# Tuning an antibody Fv against an HTH merR-type domain-containing protein

Target, an HTH merR-type domain-containing protein: MNLQEIKEILEATVIVGQEPFISLEIKGACGAELMSDVLAFVKGEAVLLTGLTNTQVIRTAEIADIKAVVFVRAKKPDSETVLLAQKMDIPLLSTSMTLYEACGRLYLAGLPGF

Starting Fv: VH: EVQLVQSGAEVKKPGESLKISCKGSGYNLLAAQDGWVRQMPGKGLEWMGIILMAYNVKRYSPSFQGQVTISADKSITTAYLQWSSLKASDTAMYYCARLIYPDPTLYWGQGTLVTVSS VL: DIVMTQTPLSSPVTLGQPASISCRSSQSLEFNDRNTYLSWLQQRPGQPPRLLIYDASNRASGVPDRFSGSGAGTDFTLKISRVEAEDVGVYYCMQNMYLTSTFGGGTKVEIK

The predicted pose of the binder on its target:
């Protein structure tokens, strides 16, 4: 599943990155509010779904080989988080869905968890 | 027992258009992936592409990208495979297949024989 | 694309004797601790394919226990413990790890 397909499934808007995302393949998904859980369980090439919007998310994404971040509940990151994501070349998306619904849609669409 | 119902056999001439269908029933569209598979006479199976009807998300095999159009009408749970201009080399059996998540249950249509000859 | 390689291409077998079919993938079909994205299909003459085995080793509903799947990573095997006349047909391995599926070239099982 590529990030463009994920954007369509989640009805997401783009905050950081340039469409189309057809070359960005995603192997799995993680929904989490604790970045320590992300580091413990994610094993690469993943999308992270979260309600946390600060720079810690981007630093965690770099360490865990997270390819993109989707903010849930229409949350938007602050300018510092946007700038860091741009520097690290990590796309940021936003969906109006809750964390549970967004994760559920991706799971039913065949994108596994960890 | 038939799991998916495909449209009937077709006899066509080169250059003609064609749209074949696969109607399913009773599954959660949010969990379904609908695929098309070609089997040329005496040959193996080749996947052509898939559609997630709920989202109109499509992925084509590289060999079939630009050669066919996959579409769906989710209001009647029907997937379509379409050619704008048939070739004699399109003569084959075409199956639809439906994968249902999270339990990877796989269902097959009965097949649609397409014959393209002058 | 994940390339699936099946051997043998043809397996003539005496009734009641075992058959063994191998499938190799170009990359691991294991992603997490729960799933192996390898299925086996049976296609009897003149019929559509049907699912025999999913997750490498789980028999689909209604499949006789003489069919068994095994393997991990990139190497998988389908075994028929005692071939019956109704087992004649072509067997395919299939991967569904991504939205793109690919098939092995097929193995024809026939009675000699």
């Amino acid at each position: 599943m590529n990030l463009q397909e994920i954007k369509e499934i989640l009805e997401a808007t783009v905050i950081v990155g340039q469409e189309p995302f057809i070359s960005l393949e995603i192997k799995g998904a993680c929904g989490a509010e604790l970045m320590s859980d992300v580091l413990a369980f994610v094993k690469g090439e993943a999308v992270l779904l979260t309600g946390l919007t600060n720079t810690q998310v981007i630093r965690t994404a770099e360490i865990a080989d997270i390819k993109a971040v989707v903010f849930v509940r229409a949350k938007k990151p602050d300018s510092e988080t946007v700038l860091l994501a741009q520097k690290m070349d990590i796309p940021l998306l936003s969906t109006s869905m809750t964390l549970y619904e967004a994760c559920g849609r991706l799971y039913l669409a065949g994108l596994p968890g960890f | 027992e038939v799991q998916l119902v495909q449209s009937g056999a077709e006899v066509k001439k080169p250059g003609e258009s064609l749209k074949i269908s696969c109607k399913g029933s009773g599954y959660n569209l949010l969990a379904a992936q609908d695929g098309w598979v070609r089997q040329m006479p005496g040959k193996g199976l080749e996947w052509m592409g898939i559609i997630l009807m709920a989202y109109n998300v499509k992925r084509y095999s590289p060999s079939f990208q630009g050669q066919v159009t996959i579409s769906a009408d989710k209001s009647i749970t029907t997937a379509y495979l379409q050619w704008s201009s048939l070739k004699a080399s399109d003569t084959a059996m075409y199956y639809c297949a439906r994968l249902i998540y999270p339990d990877p249950t796989l269902y097959w249509g009965q097949g649609t024989l397409v014959t393209v000859s002058s | 694309d994940i390339v699936m390689t099946q051997t043998p291409l043809s397996s003539p077998v005496t009734l009641g004797q075992p058959a063994s079919i191998s499938c190799r993938s170009s990359q691991s079909l294991e992603f997490n601790d729960r799933n192996t994205y390898l299925s086996w299909l049976q296609q009897r003459p003149g019929q559509p394919p049907r699912l025999l085995i999913y997750d490498a080793s789980n028999r689909a509903s209604g499949v006789p226990d003489r069919f068994s799947g095994s393997g991990a990573g990139t190497d998988f095997t389908l075994k028929i413990s005692r071939v019956e006349a109704e087992d004649v047909g072509v067997y395919y391995c299939m991967q569904n790890m991504y939205l793109t599926s690919t098939f092995g070239g097929g193995t024809k099982v026939e009675i000699k």

H: and L: mark the binder's heavy and light chains, and unprefixed residues belong to the target. Numbering is sequential along each chain.

The heavy chain meets the target's helical residues Glu5, Ile9, Arg105 and Tyr107 to Ala109, and also reaches Glu25. The light chain covers Lys27, Gly28 and the C-terminal tail, Pro112 to Phe114. All structures and binding changes here are computed, with no measurement to confirm them.

Each variant is built on and compared with the parent sequence, the best design up to that point.

## 1. L:Phe31Tyr

Is the L:Phe31Tyr variant worth pursuing for binding?

Prediction: Yes, it binds better. In CDR-L1, tyrosine keeps phenylalanine's packing against Lys27, Gly28, Pro112 and Phe114, while adding contact with Lys43 and a hydrogen bond to the Gly44 backbone. The hydroxyl probably helps by reaching a polar partner without sacrificing the ring's fit. This variant becomes the parent sequence.

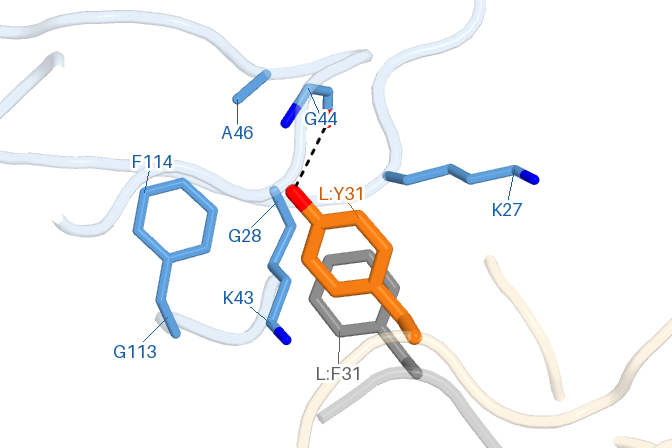
L:Phe31Tyr, with the old side chain gray, the new one orange, and target residues including Lys27, Lys43 and Gly44 blue. Only one of the repeated predictions is pictured each time, with dashes for its possible hydrogen bonds; a bond that most other predictions lack is treated as absent in the text.

## 2. L:Tyr31Ser + L:Arg34Tyr

Does L:Tyr31Ser + L:Arg34Tyr give a stronger binder, a weaker binder or no change?

Prediction: A far weaker binder, with no reliable bound structure. Serine is too small to replace the ring's packing, and tyrosine may not reproduce the hydrogen bond from L:Arg34 to the Phe114 backbone. Either change could be responsible.

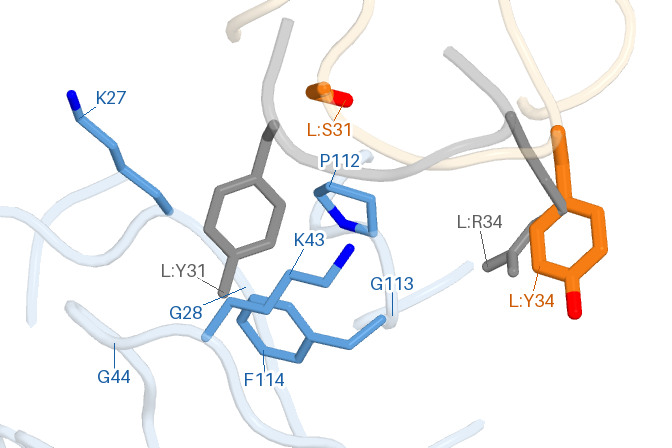
L:Tyr31Ser + L:Arg34Tyr beside Lys27, Gly44, Pro112 and Phe114.

## 3. H:Ala31Gly

Is H:Ala31Gly likely to make the binder stickier toward the target?

Prediction: No, binding is likely unchanged. Alanine in CDR-H1 rests against Leu108, whereas glycine only grazes it, suggesting that the methyl group contributes little. The parent sequence keeps alanine.

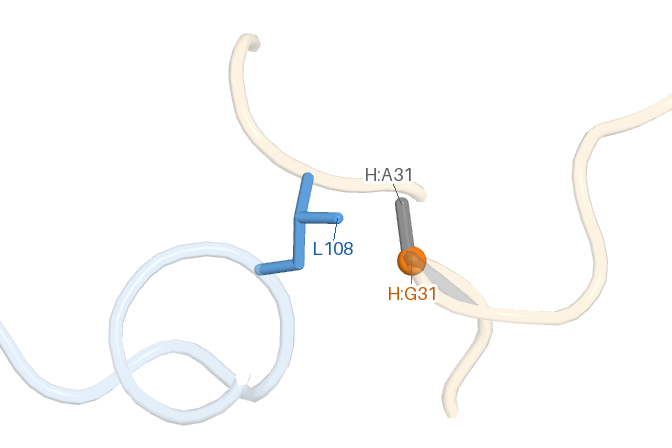
H:Ala31Gly beside Leu108.

## 4. H:Tyr55Asn + H:Val57Ile + L:Asn32Arg

Is H:Tyr55Asn + H:Val57Ile + L:Asn32Arg tolerated without loss of affinity?

Prediction: No, affinity falls sharply, and the variant's placement is uncertain. In the parent sequence, CDR-H2 lays H:Tyr55 against Ile9 and Arg105, and H:Val57 against Glu5. L:Asn32 hydrogen-bonds to the Gly113 backbone and contacts Phe114. Losing the aromatic surface or crowding the tail with arginine could each be costly.

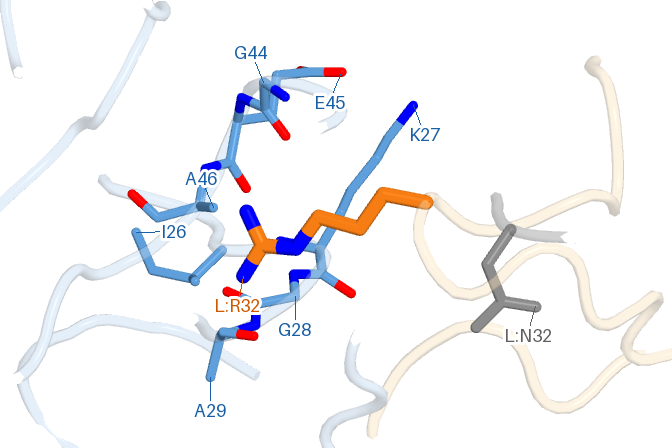
L:Asn32Arg overlaid on the parent's pose, with Lys27, Gly28 and Gly44.

## 5. H:Leu52Tyr + H:Val57Trp + L:Tyr31Arg

Is H:Leu52Tyr + H:Val57Trp + L:Tyr31Arg worth pursuing?

Prediction: No, it binds far worse, and no trustworthy complex emerges. H:Leu52 lightly touches Ile9 and Ala109, and H:Val57 already meets Glu5, so large rings may not fit there. Arginine also replaces the well-packed L:Tyr31 ring with a positive charge near Lys27 and Lys43. These possible costs cannot be separated.

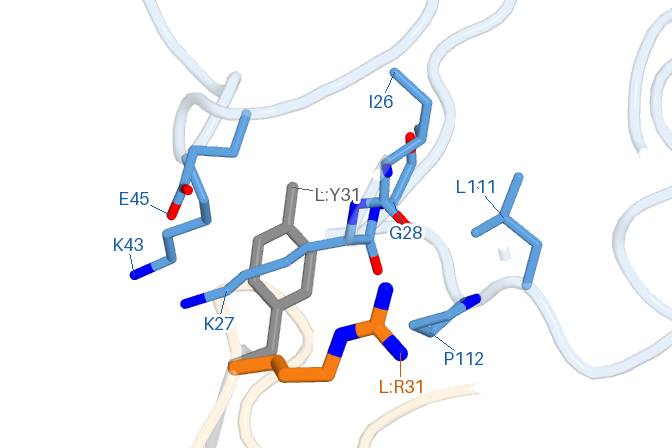
L:Tyr31Arg overlaid on the parent's pose, with Lys27, Lys43 and Pro112.

## 6. L:Arg34Met + L:Tyr37Thr

Which bin fits L:Arg34Met + L:Tyr37Thr: stronger, weaker or unchanged?

Prediction: Much weaker, with the new contacts unresolved. Methionine's side chain cannot donate a hydrogen bond to the Phe114 backbone as arginine's can. L:Tyr37 only brushes Pro112, but its ring may support CDR-L1 in a way threonine cannot.

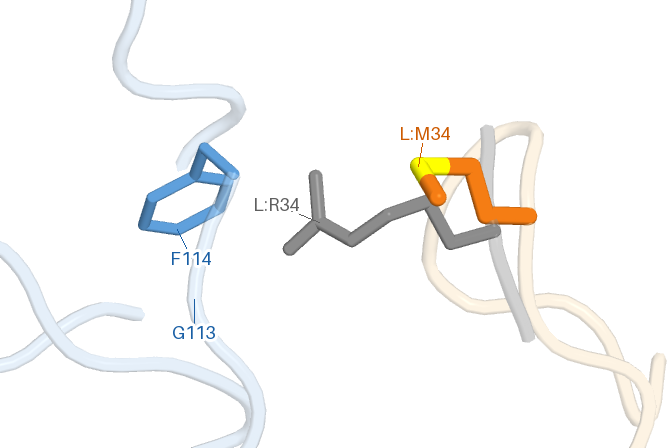
L:Arg34Met beside Gly113 and Phe114.

## 7. H:Tyr55Arg + L:Tyr37Ile

Is H:Tyr55Arg + L:Tyr37Ile likely to make the binder stickier?

Prediction: No, likely far less sticky, with no dependable binding geometry. Arginine replaces the ring lying against Ile9 and Arg105, and may repel the latter. Isoleucine removes the other ring, near Pro112, so neither change can take the blame alone.

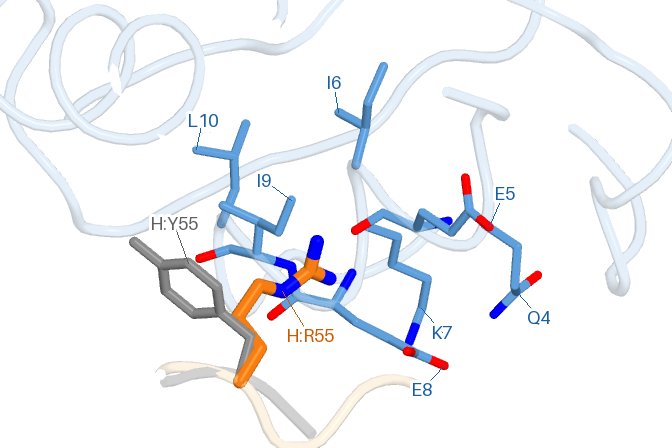
H:Tyr55Arg overlaid on the parent's pose, with Glu5, Glu8 and Ile9.

## 8. H:Leu30Pro + H:Asp103Ser + L:Tyr31Phe

Is H:Leu30Pro + H:Asp103Ser + L:Tyr31Phe tolerated without loss of affinity?

Prediction: Yes, with affinity about the same. Proline skims Leu108 and Ala109 as leucine does, and neither residue at H:103 holds a steady target contact. Phenylalanine gives up the Lys43 contact and the Gly44 hydrogen bond. Variant 1 suggests this should cost something, so the other changes may compensate, though the contacts do not show how. The parent sequence stays.

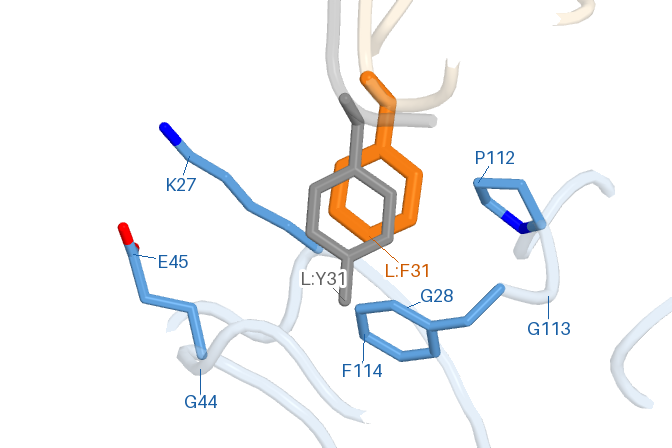
L:Tyr31Phe beside Lys27, Gly44, Pro112 and Phe114.

## 9. H:Ala31Gly + L:Asn35Asp + L:Tyr98Ser

Is H:Ala31Gly + L:Asn35Asp + L:Tyr98Ser worth pursuing for binding?

Prediction: Yes, it binds better. Glycine loosens the Leu108 contact, and aspartate gains a faint touch on Pro112. In CDR-L3, serine drops tyrosine's glancing contacts with Met1, Glu25 and Lys27, while L:Leu99 no longer packs against Glu5.

These contacts do not explain the gain. Since H:Ala31Gly alone is neutral, one or both light-chain changes probably matter. All three enter the parent sequence.

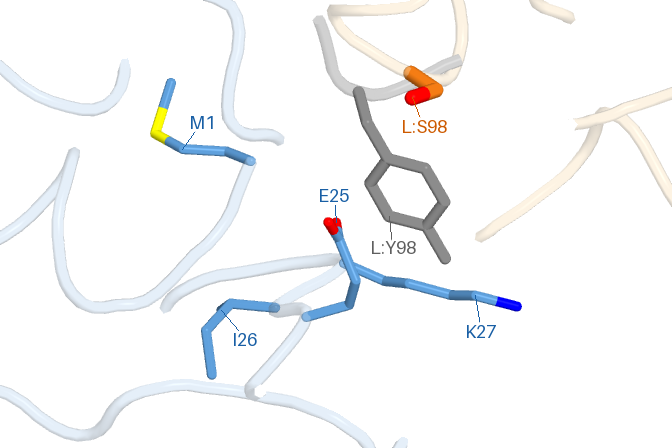
L:Tyr98Ser beside Met1, Glu25 and Lys27.

## 10. H:Gln33Arg + H:Arg59Tyr + L:Asn32Ile

Does H:Gln33Arg + H:Arg59Tyr + L:Asn32Ile count as stronger, weaker or unchanged?

Prediction: Far weaker, and the binder cannot be placed with confidence. All three original residues make polar links: H:Gln33 to the Ala109 backbone, L:Asn32 to the Gly113 backbone, and H:Arg59 through salt bridges to Glu5 and Glu25. Neutral tyrosine cannot pair charges, and isoleucine's side chain cannot hydrogen-bond, so several anchors probably fail together.

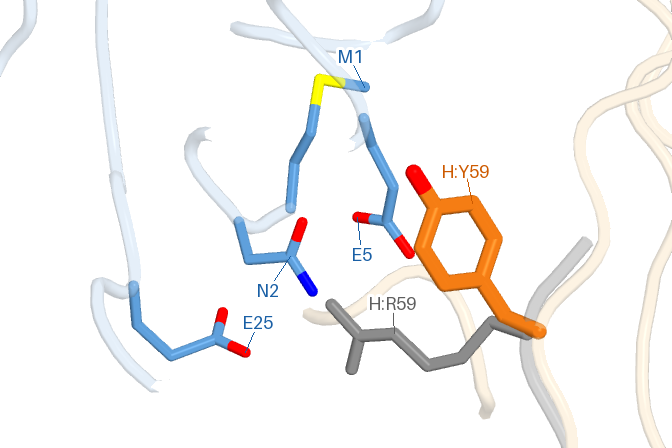
H:Arg59Tyr overlaid on the parent's pose, with Glu5 and Glu25.

## 11. L:Gln27Asp + L:Leu99Val

Is L:Gln27Asp + L:Leu99Val likely to make the binder stickier?

Prediction: No, likely less sticky. The shorter aspartate loses glutamine's light contact with Lys27, despite its complementary charge. Valine settles against Met1, whereas leucine only grazes Met1 and Glu5. These small shifts do not clearly account for the decline.

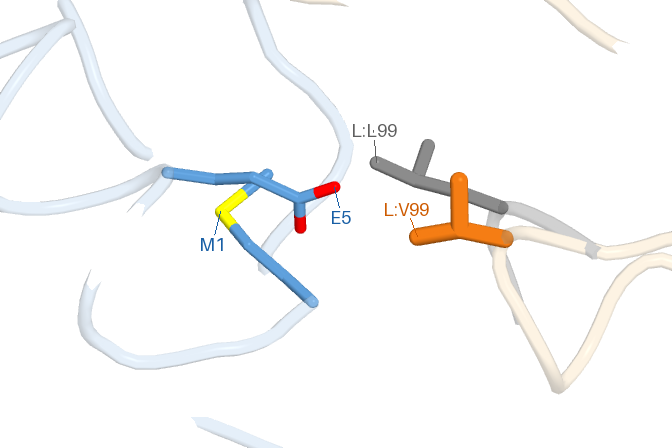
L:Leu99Val beside Met1 and Glu5.

## 12. H:Gly31Tyr + H:Leu52Phe

Is H:Gly31Tyr + H:Leu52Phe tolerated without loss of affinity?

Prediction: No, much affinity is lost. Tyrosine makes fuller contact with Leu108 than glycine does, phenylalanine keeps leucine's packing against Ala109, and L:Leu99 now rests on Met1. Nothing in these contacts explains the loss, though bulky rings might strain the fit against the helix.

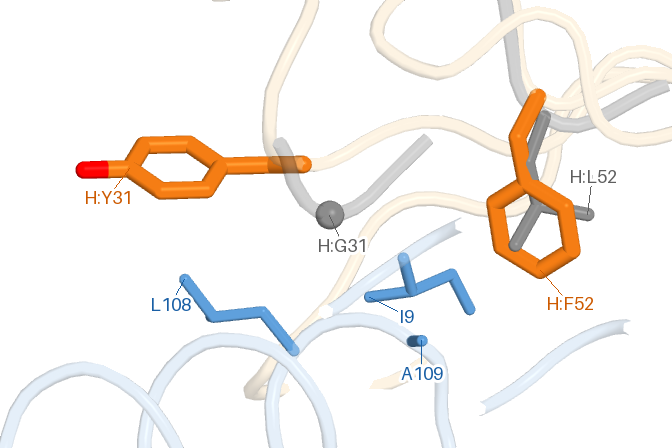
H:Gly31Tyr + H:Leu52Phe beside Ile9, Leu108 and Ala109.

## 13. H:Tyr101Leu

Is the H:Tyr101Leu variant worth pursuing?

Prediction: Not for binding, which is about unchanged. Tyrosine in CDR-H3 lies against Leu108 and Gly110, while leucine only skims Tyr107 through Gly110. The ring appears dispensable, but the parent sequence stays.

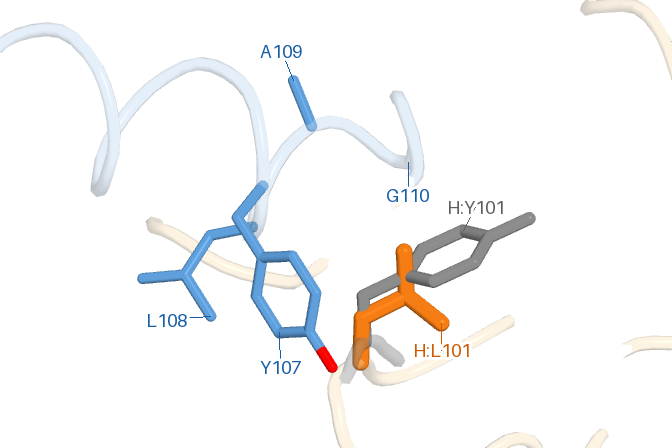
H:Tyr101Leu beside Tyr107, Leu108, Ala109 and Gly110.

## 14. H:Leu30Tyr + H:Gly31Phe + L:Arg34Leu

Where does H:Leu30Tyr + H:Gly31Phe + L:Arg34Leu belong: stronger, weaker or unchanged?

Prediction: Much weaker, without a credible bound arrangement. Both heavy-chain positions sit lightly against Leu108 in the parent sequence, and two rings may crowd it. Leucine also lacks arginine's side-chain donors for bonding to the Phe114 backbone. Either effect could contribute.

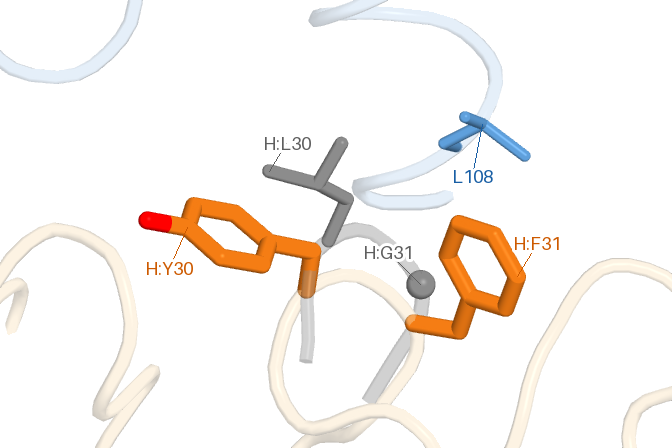
H:Leu30Tyr + H:Gly31Phe beside Leu108.

## 15. H:Tyr101Leu + H:Pro104Lys

Is H:Tyr101Leu + H:Pro104Lys likely to make the binder stickier?

Prediction: Yes, likely stickier. Leucine again loosens contact with Leu108 and Gly110, and H:Pro102 stops packing against Tyr107. Meanwhile, L:Ser98 gains hydrogen bonds to the Met1 backbone, including from its own backbone, and L:Leu99 packs against Met1.

Because H:Tyr101Leu alone is neutral, the gain points to H:Pro104Lys, at least in this pairing. Neither proline nor lysine steadily contacts the target, so the change may act by reshaping CDR-H3 and shifting how the Fv sits. Both changes are kept.

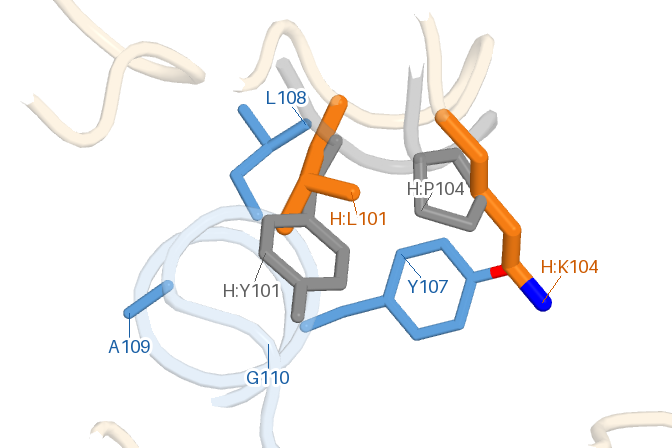
H:Tyr101Leu + H:Pro104Lys with Tyr107, Leu108, Ala109 and Gly110.

## What this target wants

Variant 15 is the best design, carrying H:Ala31Gly + H:Tyr101Leu + H:Pro104Lys + L:Phe31Tyr + L:Asn35Asp + L:Tyr98Ser. It is predicted to bind far better than the start, with moderate confidence in the modelled interface.

Final Fv: VH: EVQLVQSGAEVKKPGESLKISCKGSGYNLLGAQDGWVRQMPGKGLEWMGIILMAYNVKRYSPSFQGQVTISADKSITTAYLQWSSLKASDTAMYYCARLILPDKTLYWGQGTLVTVSS VL: DIVMTQTPLSSPVTLGQPASISCRSSQSLEYNDRDTYLSWLQQRPGQPPRLLIYDASNRASGVPDRFSGSGAGTDFTLKISRVEAEDVGVYYCMQNMSLTSTFGGGTKVEIK

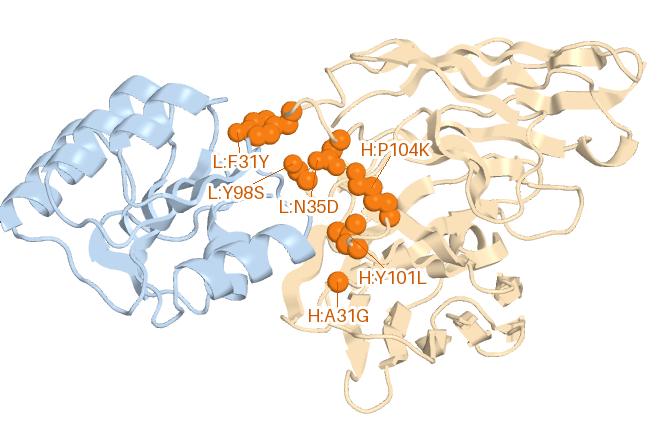
The final complex, with the target pale blue, the binder pale orange and side chains that differ from the start as orange spheres.

The predictions favor an aromatic ring at L:31, preferably tyrosine, which lies against Lys27 and the tail while bonding to Gly44. They also favor polar side chains that reach the target's backbone: H:Gln33 at Ala109, L:Asn32 at Gly113, L:Arg34 at Phe114 and L:Ser98 at Met1. A positive H:Arg59 complements Glu5 and Glu25, aromatic H:Tyr55 covers Ile9 and Arg105, and aliphatic H:Leu52, H:Val57 and L:Leu99 complete the packing.

They disfavor removing the polar anchors, adding bulky rings at H:31, H:52 or H:57, and replacing the tyrosines at L:31, L:37 or H:55 with nonaromatic residues. Each warning comes from combined changes, so individual blame remains uncertain. More contact does not reliably improve predicted binding, and a position without steady target contact, such as H:104, can still matter.